Substitutions in a nanobody designed against a Microbacteriaceae DNA mismatch repair protein

The target is a DNA mismatch repair protein from Microbacteriaceae, or possibly one domain of it.

Target sequence: MSAIATNATRTREPFPDVVPGLQISPAAPGLWRVTRPQGAVLGHIEQRGVGAELRFGAKRLVAGGIRSIELGEFWSSRDAAEVFR

Starting nanobody, numbered sequentially rather than by an antibody scheme: QVQLQESGGGLVQAGDSLRLSCAASGRTSDIYLMGWFRQAPGKEREFVAGIKWSGDRTHYADFVKGRFTISRDNVKNTVYLQMNSLKPEDTAVYYCAALTRKLSSLSEEFYDYWGQGTQVTVSS

Predicted complex (target, then binder):
């Protein structure tokens, strides 16, 4: 991340972890799409908070992809991804 | 099995400090992460602070804002919550909880073992 990033604005960033069995790609600032290697979309990971309050929510797509349900909040992006495996 | 026992609660005035303790016994080697939760009357239980059993990582809820510190005494198998600058809004039953999966979570459903709770009351 360069000096262009500021305290009020987030950019679309690559997911910071490689999690075997999943492909995780940016969907929007602070939001990642979780897919299987063969293309099935499982859900999303959301960045929540900043600094010491930073945490990651995981949501699973249900109802044919129209709705999401909360799977939990995690201290790290890696742990948020782990619940999809 | 893991057993958890909280202590240190009480009645204090706004601005005071309290230190809560949570003594763990039983299969304490199964613990991955210890957390403090609280529940005020009529509200859902909410995460306060957590610490990896290794003691190398901590996490705090937004409302803590630097006022609370979680720590661990490796010798005593005890986790502490130092609560400073207490406010009436901090009034709640405080629960210690243990998580045994290798995940670091703020969500109560991942915690396998719970203490009985200790009351903290902060008067204005």
């Amino acid at each position: 991340m360069s000096a262009i990033a500021t305290n009020a604005t987030r950019t679309r960033e690559p997911f910071p972890d490689v999690v075997p069995g999943l492909q995780i790609s940016p969907a929007a600032p602070g939001l990642w799409r979780v897919t299987r290697p063969q293309g099935a979309v499982l859900g999303h990971i959301e960045q929540r908070g900043v600094g010491a309050e930073l945490r990651f929510g995981a949501k699973r797509l249900v109802a044919g992809g129209i709705r999401s349900i909360e799977l939990g909040e995690f201290w790290s992006s890696r742990d948020a991804a782990e619940v999809f495996r | 099995q893991v057993q958890l026992q909280e202590s240190g609660g009480g009645l204090v005035q706004a601005g005071d400090s309290l230190r809560l303790s949570c003594a763990a016994s039983g299969r304490t080697s199964d613990i991955y992460l210890m957390g403090w939760f609280r529940q005020a009357p009529g509200k859902e239980r909410e995460f306060v602070a957590g610490i990896k059993w290794s003691g190398d990582r901590t996490h705090y809820a937004d409302f803590v804002k630097g006022r609370f510190t979680i720590s661990r005494d490796n010798v005593k198998n005890t986790v502490y919550l130092q609560m400073n600058s207490l406010k009436p809004e901090d009034t709640a039953v405080y629960y210690c909880a243990a998580l045994t999966r290798k995940l670091s979570s703020l969500s109560e459903e991942f915690y396998d073992y719970w203490g009985q709770g200790t009351q903290v009351t902060v008067s204005s």

All structures and outcomes here are computational, with each comparison decided by a predicted interface and not by an experiment.

The first mutant is Ser107→Pro in the nanobody's CDR3, where serine hydrogen-bonds to the backbone of target Glu73. Predicted binding is far weaker than for the starting sequence, which remains the working design. No reliable complex emerges. Proline removes the hydroxyl and constrains the backbone, and either change could unseat the loop.

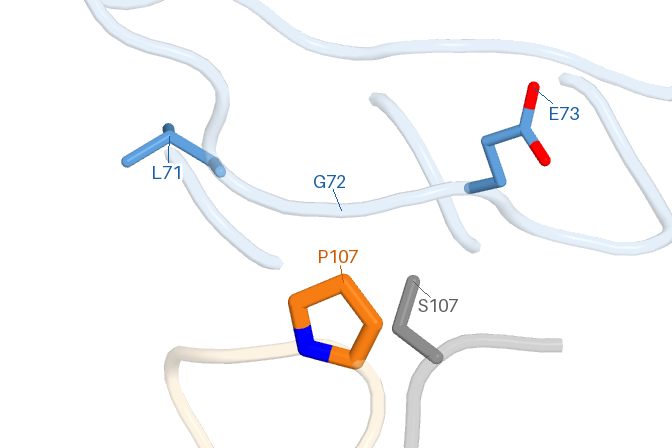
Ser107→Pro laid onto the earlier pose beside target Leu71, Gly72 and Glu73, with the old side chain gray, the new one orange and target residues blue. Throughout, dashed lines are the polar contacts of just the one model drawn; the discussion ignores those that don't recur across predictions.

Thr58→Arg + Ser104→Thr + Phe110→Ser alters CDR2 and CDR3. Thr58 only grazes target Trp75, Ser104 rests on that tryptophan and makes backbone hydrogen bonds to it and to target Asp79, and Phe110 lies against target Phe74 and Val83. The mutant scores below the working design and is dropped. Arg58 stays peripheral and Thr104 hydrogen-bonds to both of the serine's partners, but Ser110 has no steady contact, and binder Arg57, Ser105 and Leu106 each lose an interaction. Reduced hydrophobic packing may contribute, although no single substitution can be blamed.

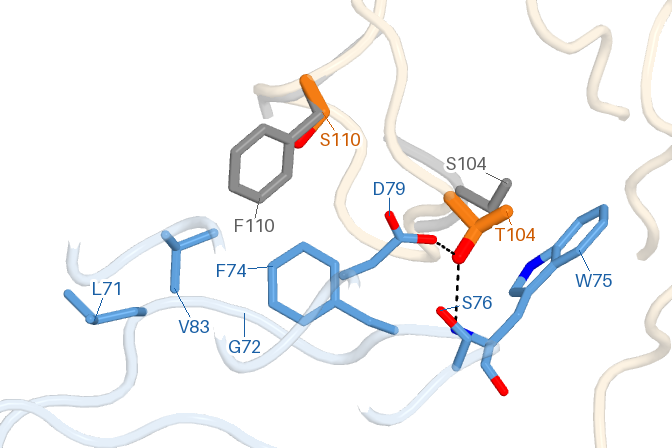
Ser104→Thr and Phe110→Ser near target Phe74, Trp75, Asp79 and Val83.

Ser105→Gln lengthens a CDR3 residue that hydrogen-bonds to the backbone of target Glu73 and touches target Phe74. The mutant is expected to be a much weaker binder and is discarded. It cannot be placed on the target with confidence. Glutamine is also polar, but is probably too long to make the same short-range bond.

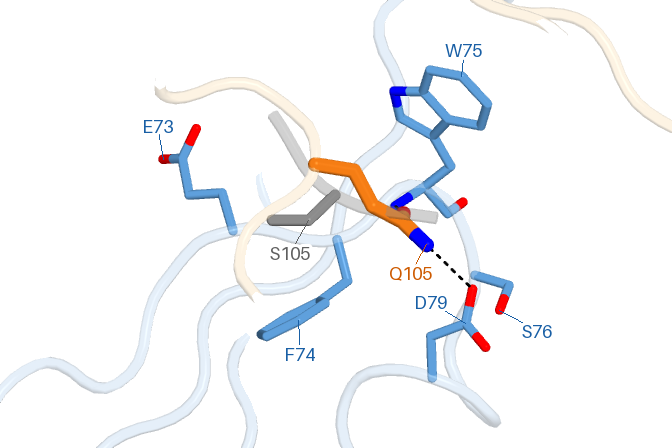
Ser105→Gln with target Glu73, Phe74 and Trp75.

Ser104→Arg puts a long, positive side chain where serine meets target Trp75 and Asp79. It scores far below the working design and is not kept. The prediction gives no dependable binding mode. Although the nearby aspartate offers an opposite charge, there may be too little room for arginine.

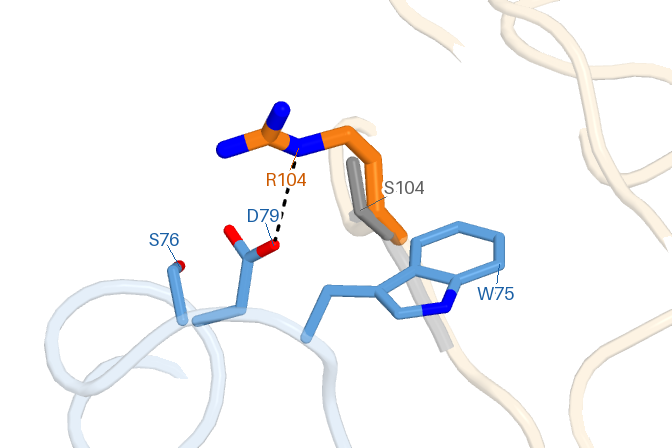
Ser104→Arg with target Trp75, Ser76 and Asp79.

Lys102→Phe + Ser104→Tyr + Glu109→Asp changes the same serine along with two marginal CDR3 residues: Lys102 brushes target Asp79, and Glu109 brushes target Leu71 and Gly72. Predicted binding is much weaker, and none of the three is retained. The position on the target becomes uncertain. Crowding at 104 would agree with the arginine result, but the tyrosine is not tested alone.

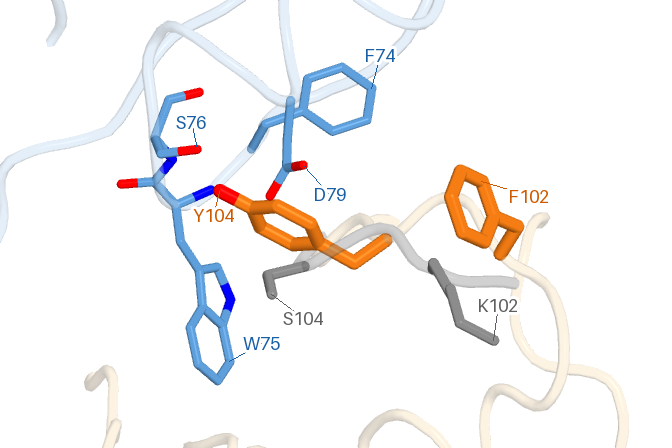
Ser104→Tyr and Lys102→Phe laid onto the earlier pose, near target Phe74, Trp75 and Asp79.

His59→Gly removes a CDR2 ring that lies against target Trp75. This mutant is a far poorer predicted binder, so histidine stays. No convincing complex is found. The tryptophan presumably loses an important packing partner, and glycine may also loosen the nanobody's backbone.

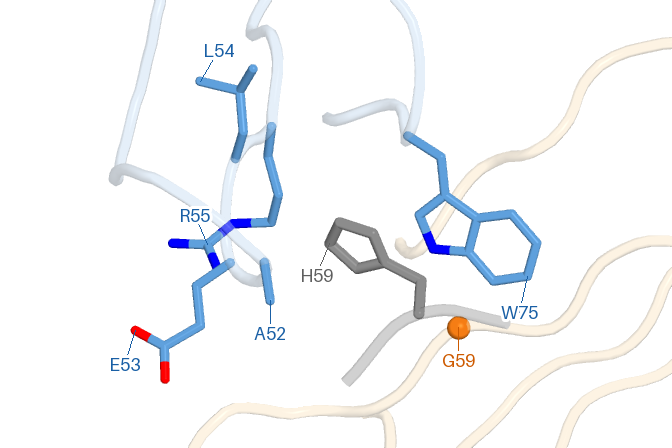
His59→Gly with target Glu53, Arg55 and Trp75.

Ser104→Ala takes the hydroxyl from the residue beside target Trp75 and Asp79. Predicted binding is stronger, and this mutant becomes the working design. Alanine keeps both the packing and the backbone-to-backbone hydrogen bond with Trp75, while the bond to Asp79 is absent from this model. The serine bonded through its backbone, so its hydroxyl was probably dispensable, and a small nonpolar group may sit more comfortably against the indole ring.

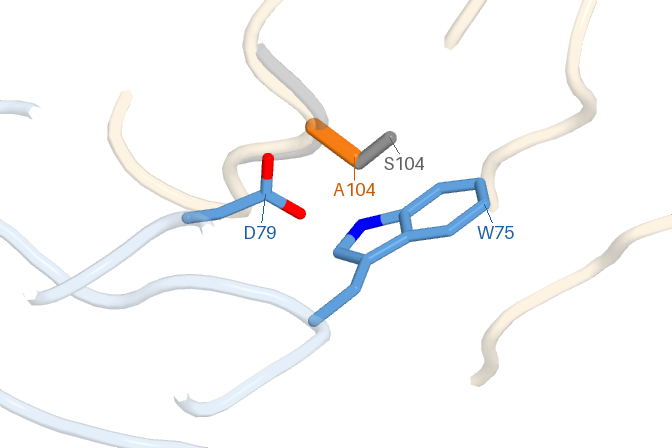
Ser104→Ala with target Trp75 and Asp79.

Leu106→Asn replaces a CDR3 leucine that contacts target Arg55, Glu73, Phe74 and Trp75 and pairs its backbone with that of Glu73. Predicted binding is about the same, and the working design keeps leucine. Asparagine preserves the backbone pairing and trades the packing for hydrogen bonds to Glu73 and Trp75. The polar contacts appear to make up for the lost nonpolar ones.

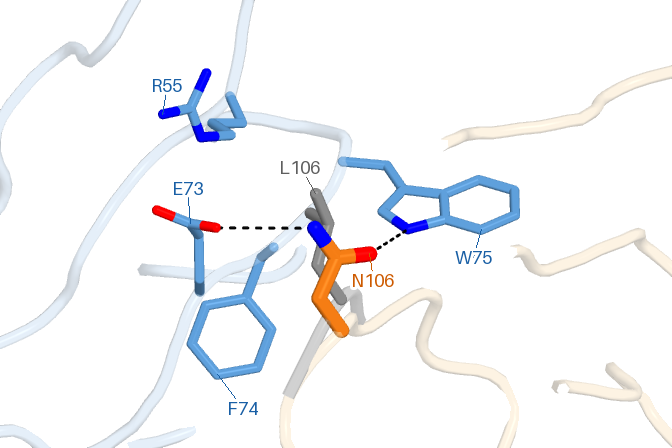
Leu106→Asn with target Arg55, Glu73, Phe74 and Trp75.

Glu109→Lys reverses the charge of a residue that only just reaches target Leu71 and Gly72. The mutant scores above the working design, so Lys109 is carried forward with Ala104. The lysine hydrogen-bonds to the backbone of Leu71. Its amine can donate to a carbonyl, as a carboxylate cannot, and its charge probably suits a target strand bearing Glu70 and Glu73.

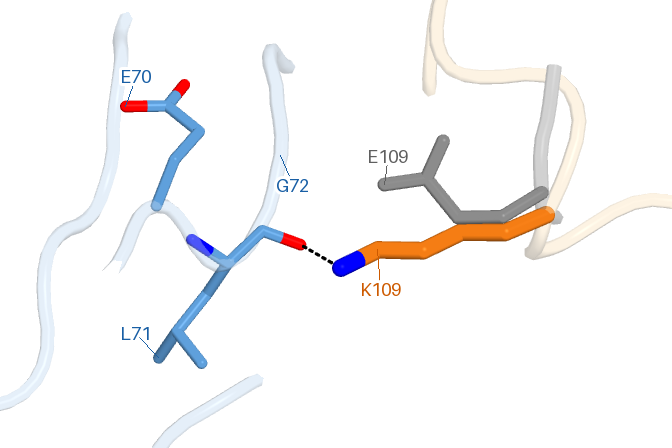
Glu109→Lys with target Glu70, Leu71 and Gly72.

Ser105→Leu introduces a hydrophobic side chain where serine touches target Phe74 and, in the current model, hydrogen-bonds to both target Glu73 and Trp75. The result is a much poorer predicted binder and is set aside. No well-defined complex forms. As glutamine fares similarly, the position seems to need serine's small size, its hydroxyl or both.

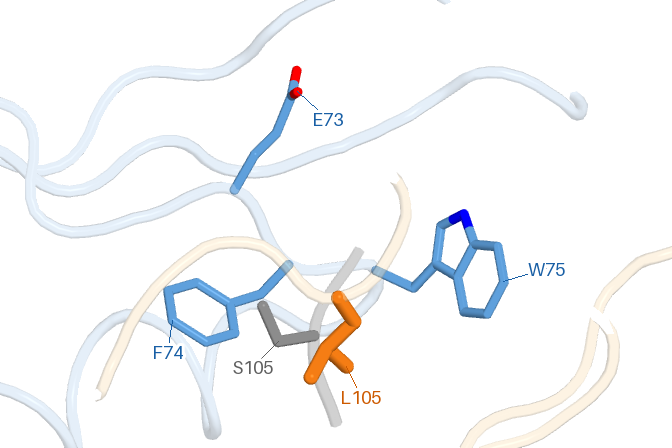
Ser105→Leu with target Glu73, Phe74 and Trp75.

Leu33→Tyr + Leu106→Asn + Phe110→Val changes three packing residues. Leu33 in CDR1 touches target Trp75, Leu106 spans target Arg55 and Glu73 through Trp75, and Phe110 covers target Phe74 and Val83. The mutant is expected to be a stronger binder, and all three substitutions enter the working design. Tyr33 still meets Trp75, Asn106 hydrogen-bonds to Glu73 and lies against Trp75, and Val110 makes only glancing contact.

The surrounding interface also shifts. Framework Phe47 of the binder reaches Trp75, and binder Arg101 bonds to the backbone of target Glu82 and Arg85. Meanwhile, binder Ala104 loses its backbone bond to Trp75, Lys109 its bond to target Leu71, and Asp62 its packing against target Glu53. Asn106 was neutral alone, so the gain may come from the other substitutions or from the combination.

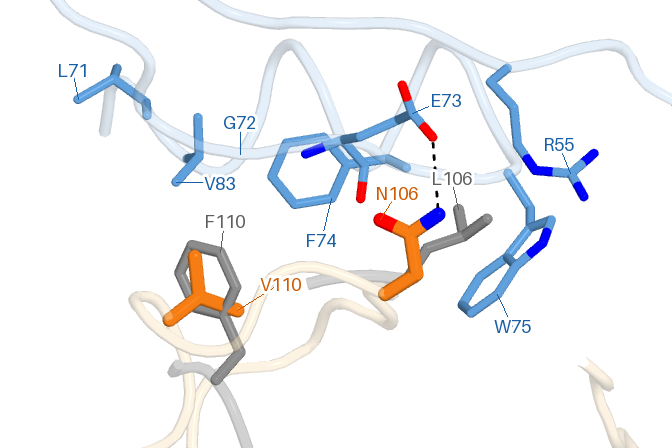
Leu106→Asn and Phe110→Val with target Glu73, Phe74, Trp75 and Val83.

Val110→Thr swaps a methyl for a hydroxyl on a side chain that skims target Leu71, Phe74 and Val83. It scores about level with the working design, which retains valine. Threonine settles against Phe74, and the similar shapes of the two residues probably explain the tolerance.

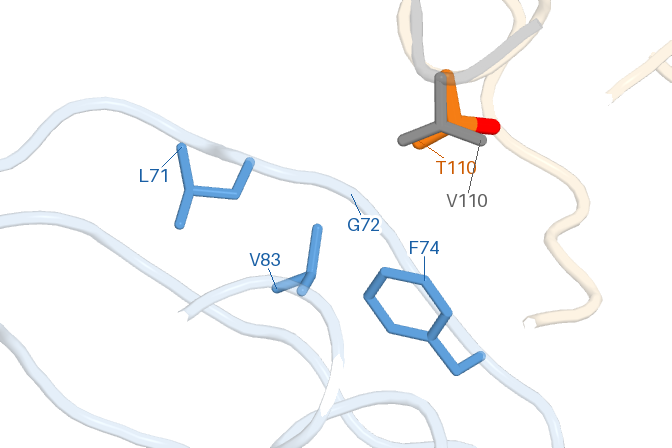
Val110→Thr with target Leu71, Phe74 and Val83.

Ser107→Asp adds a negative charge where serine now rests on target Gly72 and bonds to the backbone of target Glu73. Predicted binding is far weaker, and serine is kept. Aspartate maintains that bond but sits close to target Glu70, while binder Arg101 and Lys102 lose hydrogen bonds to target Glu82, Arg85 and Arg78. Repulsion between the carboxylates plausibly disturbs the wider loop.

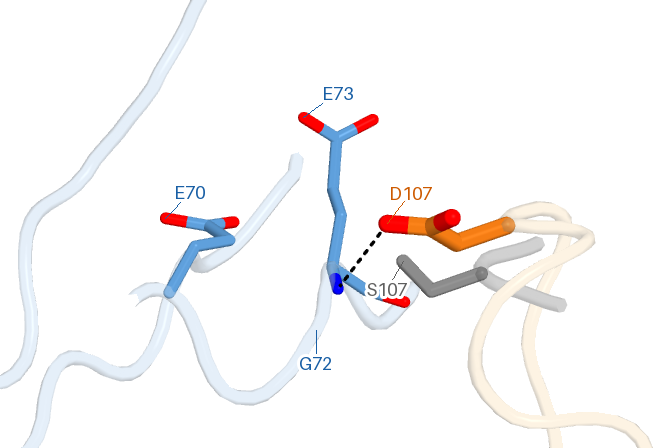
Ser107→Asp with target Glu70, Gly72 and Glu73.

Lys109→Leu replaces a lysine that, in the working design, bonds to the backbone of target Glu70 and leans on target Leu71. The mutant is expected to be a far weaker binder and is not adopted. The nanobody docks differently, with Leu109 against target Gly64. This suggests that the charged amine helps to hold the original orientation in a way that hydrocarbon alone does not.

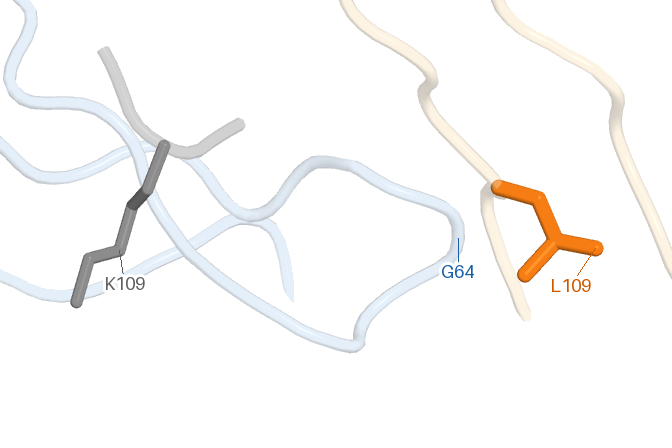
Lys109→Leu beside target Gly64, with the old binder laid onto the new pose.

Ser105→Leu is next made in the background containing Tyr33, Asn106 and Val110, where serine still bonds to the backbone of target Glu73 and contacts target Phe74. It scores far below the working design and is rejected. Again no reliable placement is found, so the neighboring changes do not appear to relax the preference for serine.

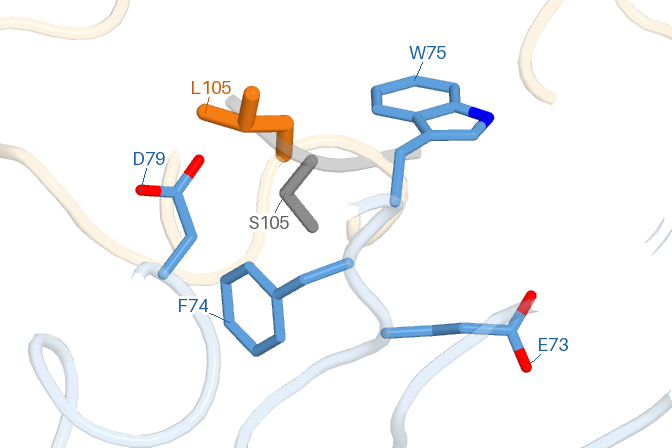
Ser105→Leu laid onto the earlier pose, near target Glu73, Phe74 and Trp75.

Asn106→Tyr places an aromatic ring where asparagine hydrogen-bonds to target Glu73 and fits against it and target Trp75. The mutant is a much poorer predicted binder, leaving the working design unchanged. Its binding mode is unresolved. Since the similarly sized leucine and asparagine are both accepted, bulk is a likelier cause than polarity.

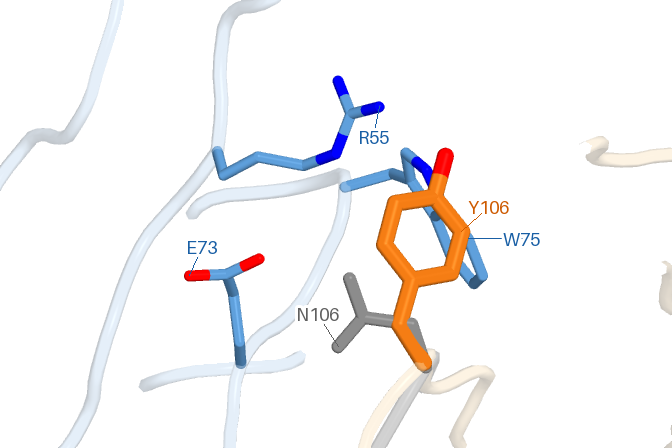
Asn106→Tyr laid onto the earlier pose, near target Arg55, Glu73 and Trp75.

Ser107→Glu brings a longer acidic side chain to the serine's site on target Gly72 and the Glu73 backbone. Predicted binding is much weaker, and the substitution is dropped. Glutamate touches Gly72 but lacks the bond to Glu73 and approaches target Glu70. Binder Lys102 also loses its bond to target Arg78, and Lys109 its packing with target Leu71. As with aspartate, charge repulsion is the likely reason.

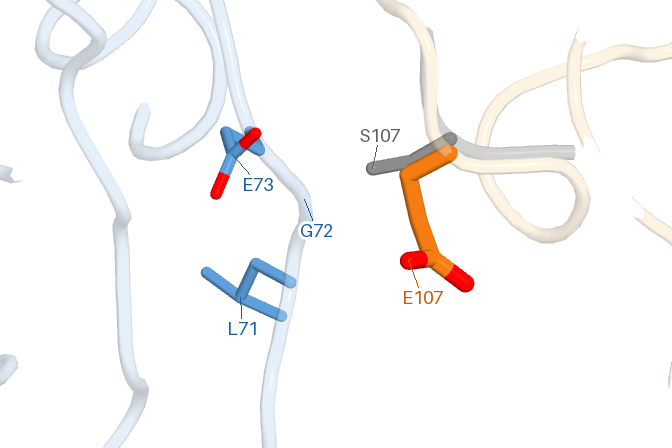
Ser107→Glu with target Leu71, Gly72 and Glu73.

The best design overall carries Leu33→Tyr + Ser104→Ala + Leu106→Asn + Glu109→Lys + Phe110→Val. It is expected to be a far stronger binder than the starting nanobody, and its interface is modelled with confidence.

Final sequence: QVQLQESGGGLVQAGDSLRLSCAASGRTSDIYYMGWFRQAPGKEREFVAGIKWSGDRTHYADFVKGRFTISRDNVKNTVYLQMNSLKPEDTAVYYCAALTRKLASNSEKVYDYWGQGTQVTVSS

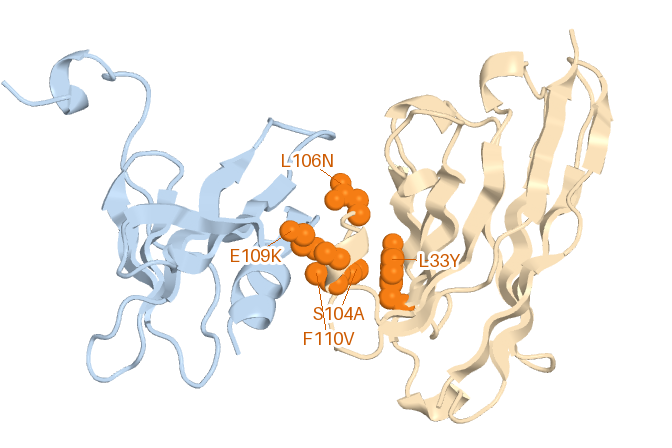
The whole final complex, with the target pale blue, the binder pale orange and side chains that differ from the start as orange spheres.

The predictions favor a binder that lays CDR3 along the target strand from Glu70 to Phe74 and surrounds target Trp75. In the final design, binder Tyr33, Phe47, His59, Ala104 and Asn106 all meet that tryptophan. Binder Leu103 supplies hydrophobic packing against target Phe74 and the helix bearing Val83, while Arg101 and Lys102 add hydrogen bonds in and just beyond that helix, although none of these three is varied alone.

Along the strand, the predictions favor a small residue at binder position 104, with alanine preferred to serine, and serines at 105 and 107 to bond with the backbone of target Glu73. They favor a medium-sized residue such as asparagine or leucine at 106 and lysine at 109, while valine and threonine serve about equally at 110. They disfavor large side chains at 104 and 105, tyrosine at 106, proline or an acidic residue at 107, leucine at 109 and glycine in place of His59.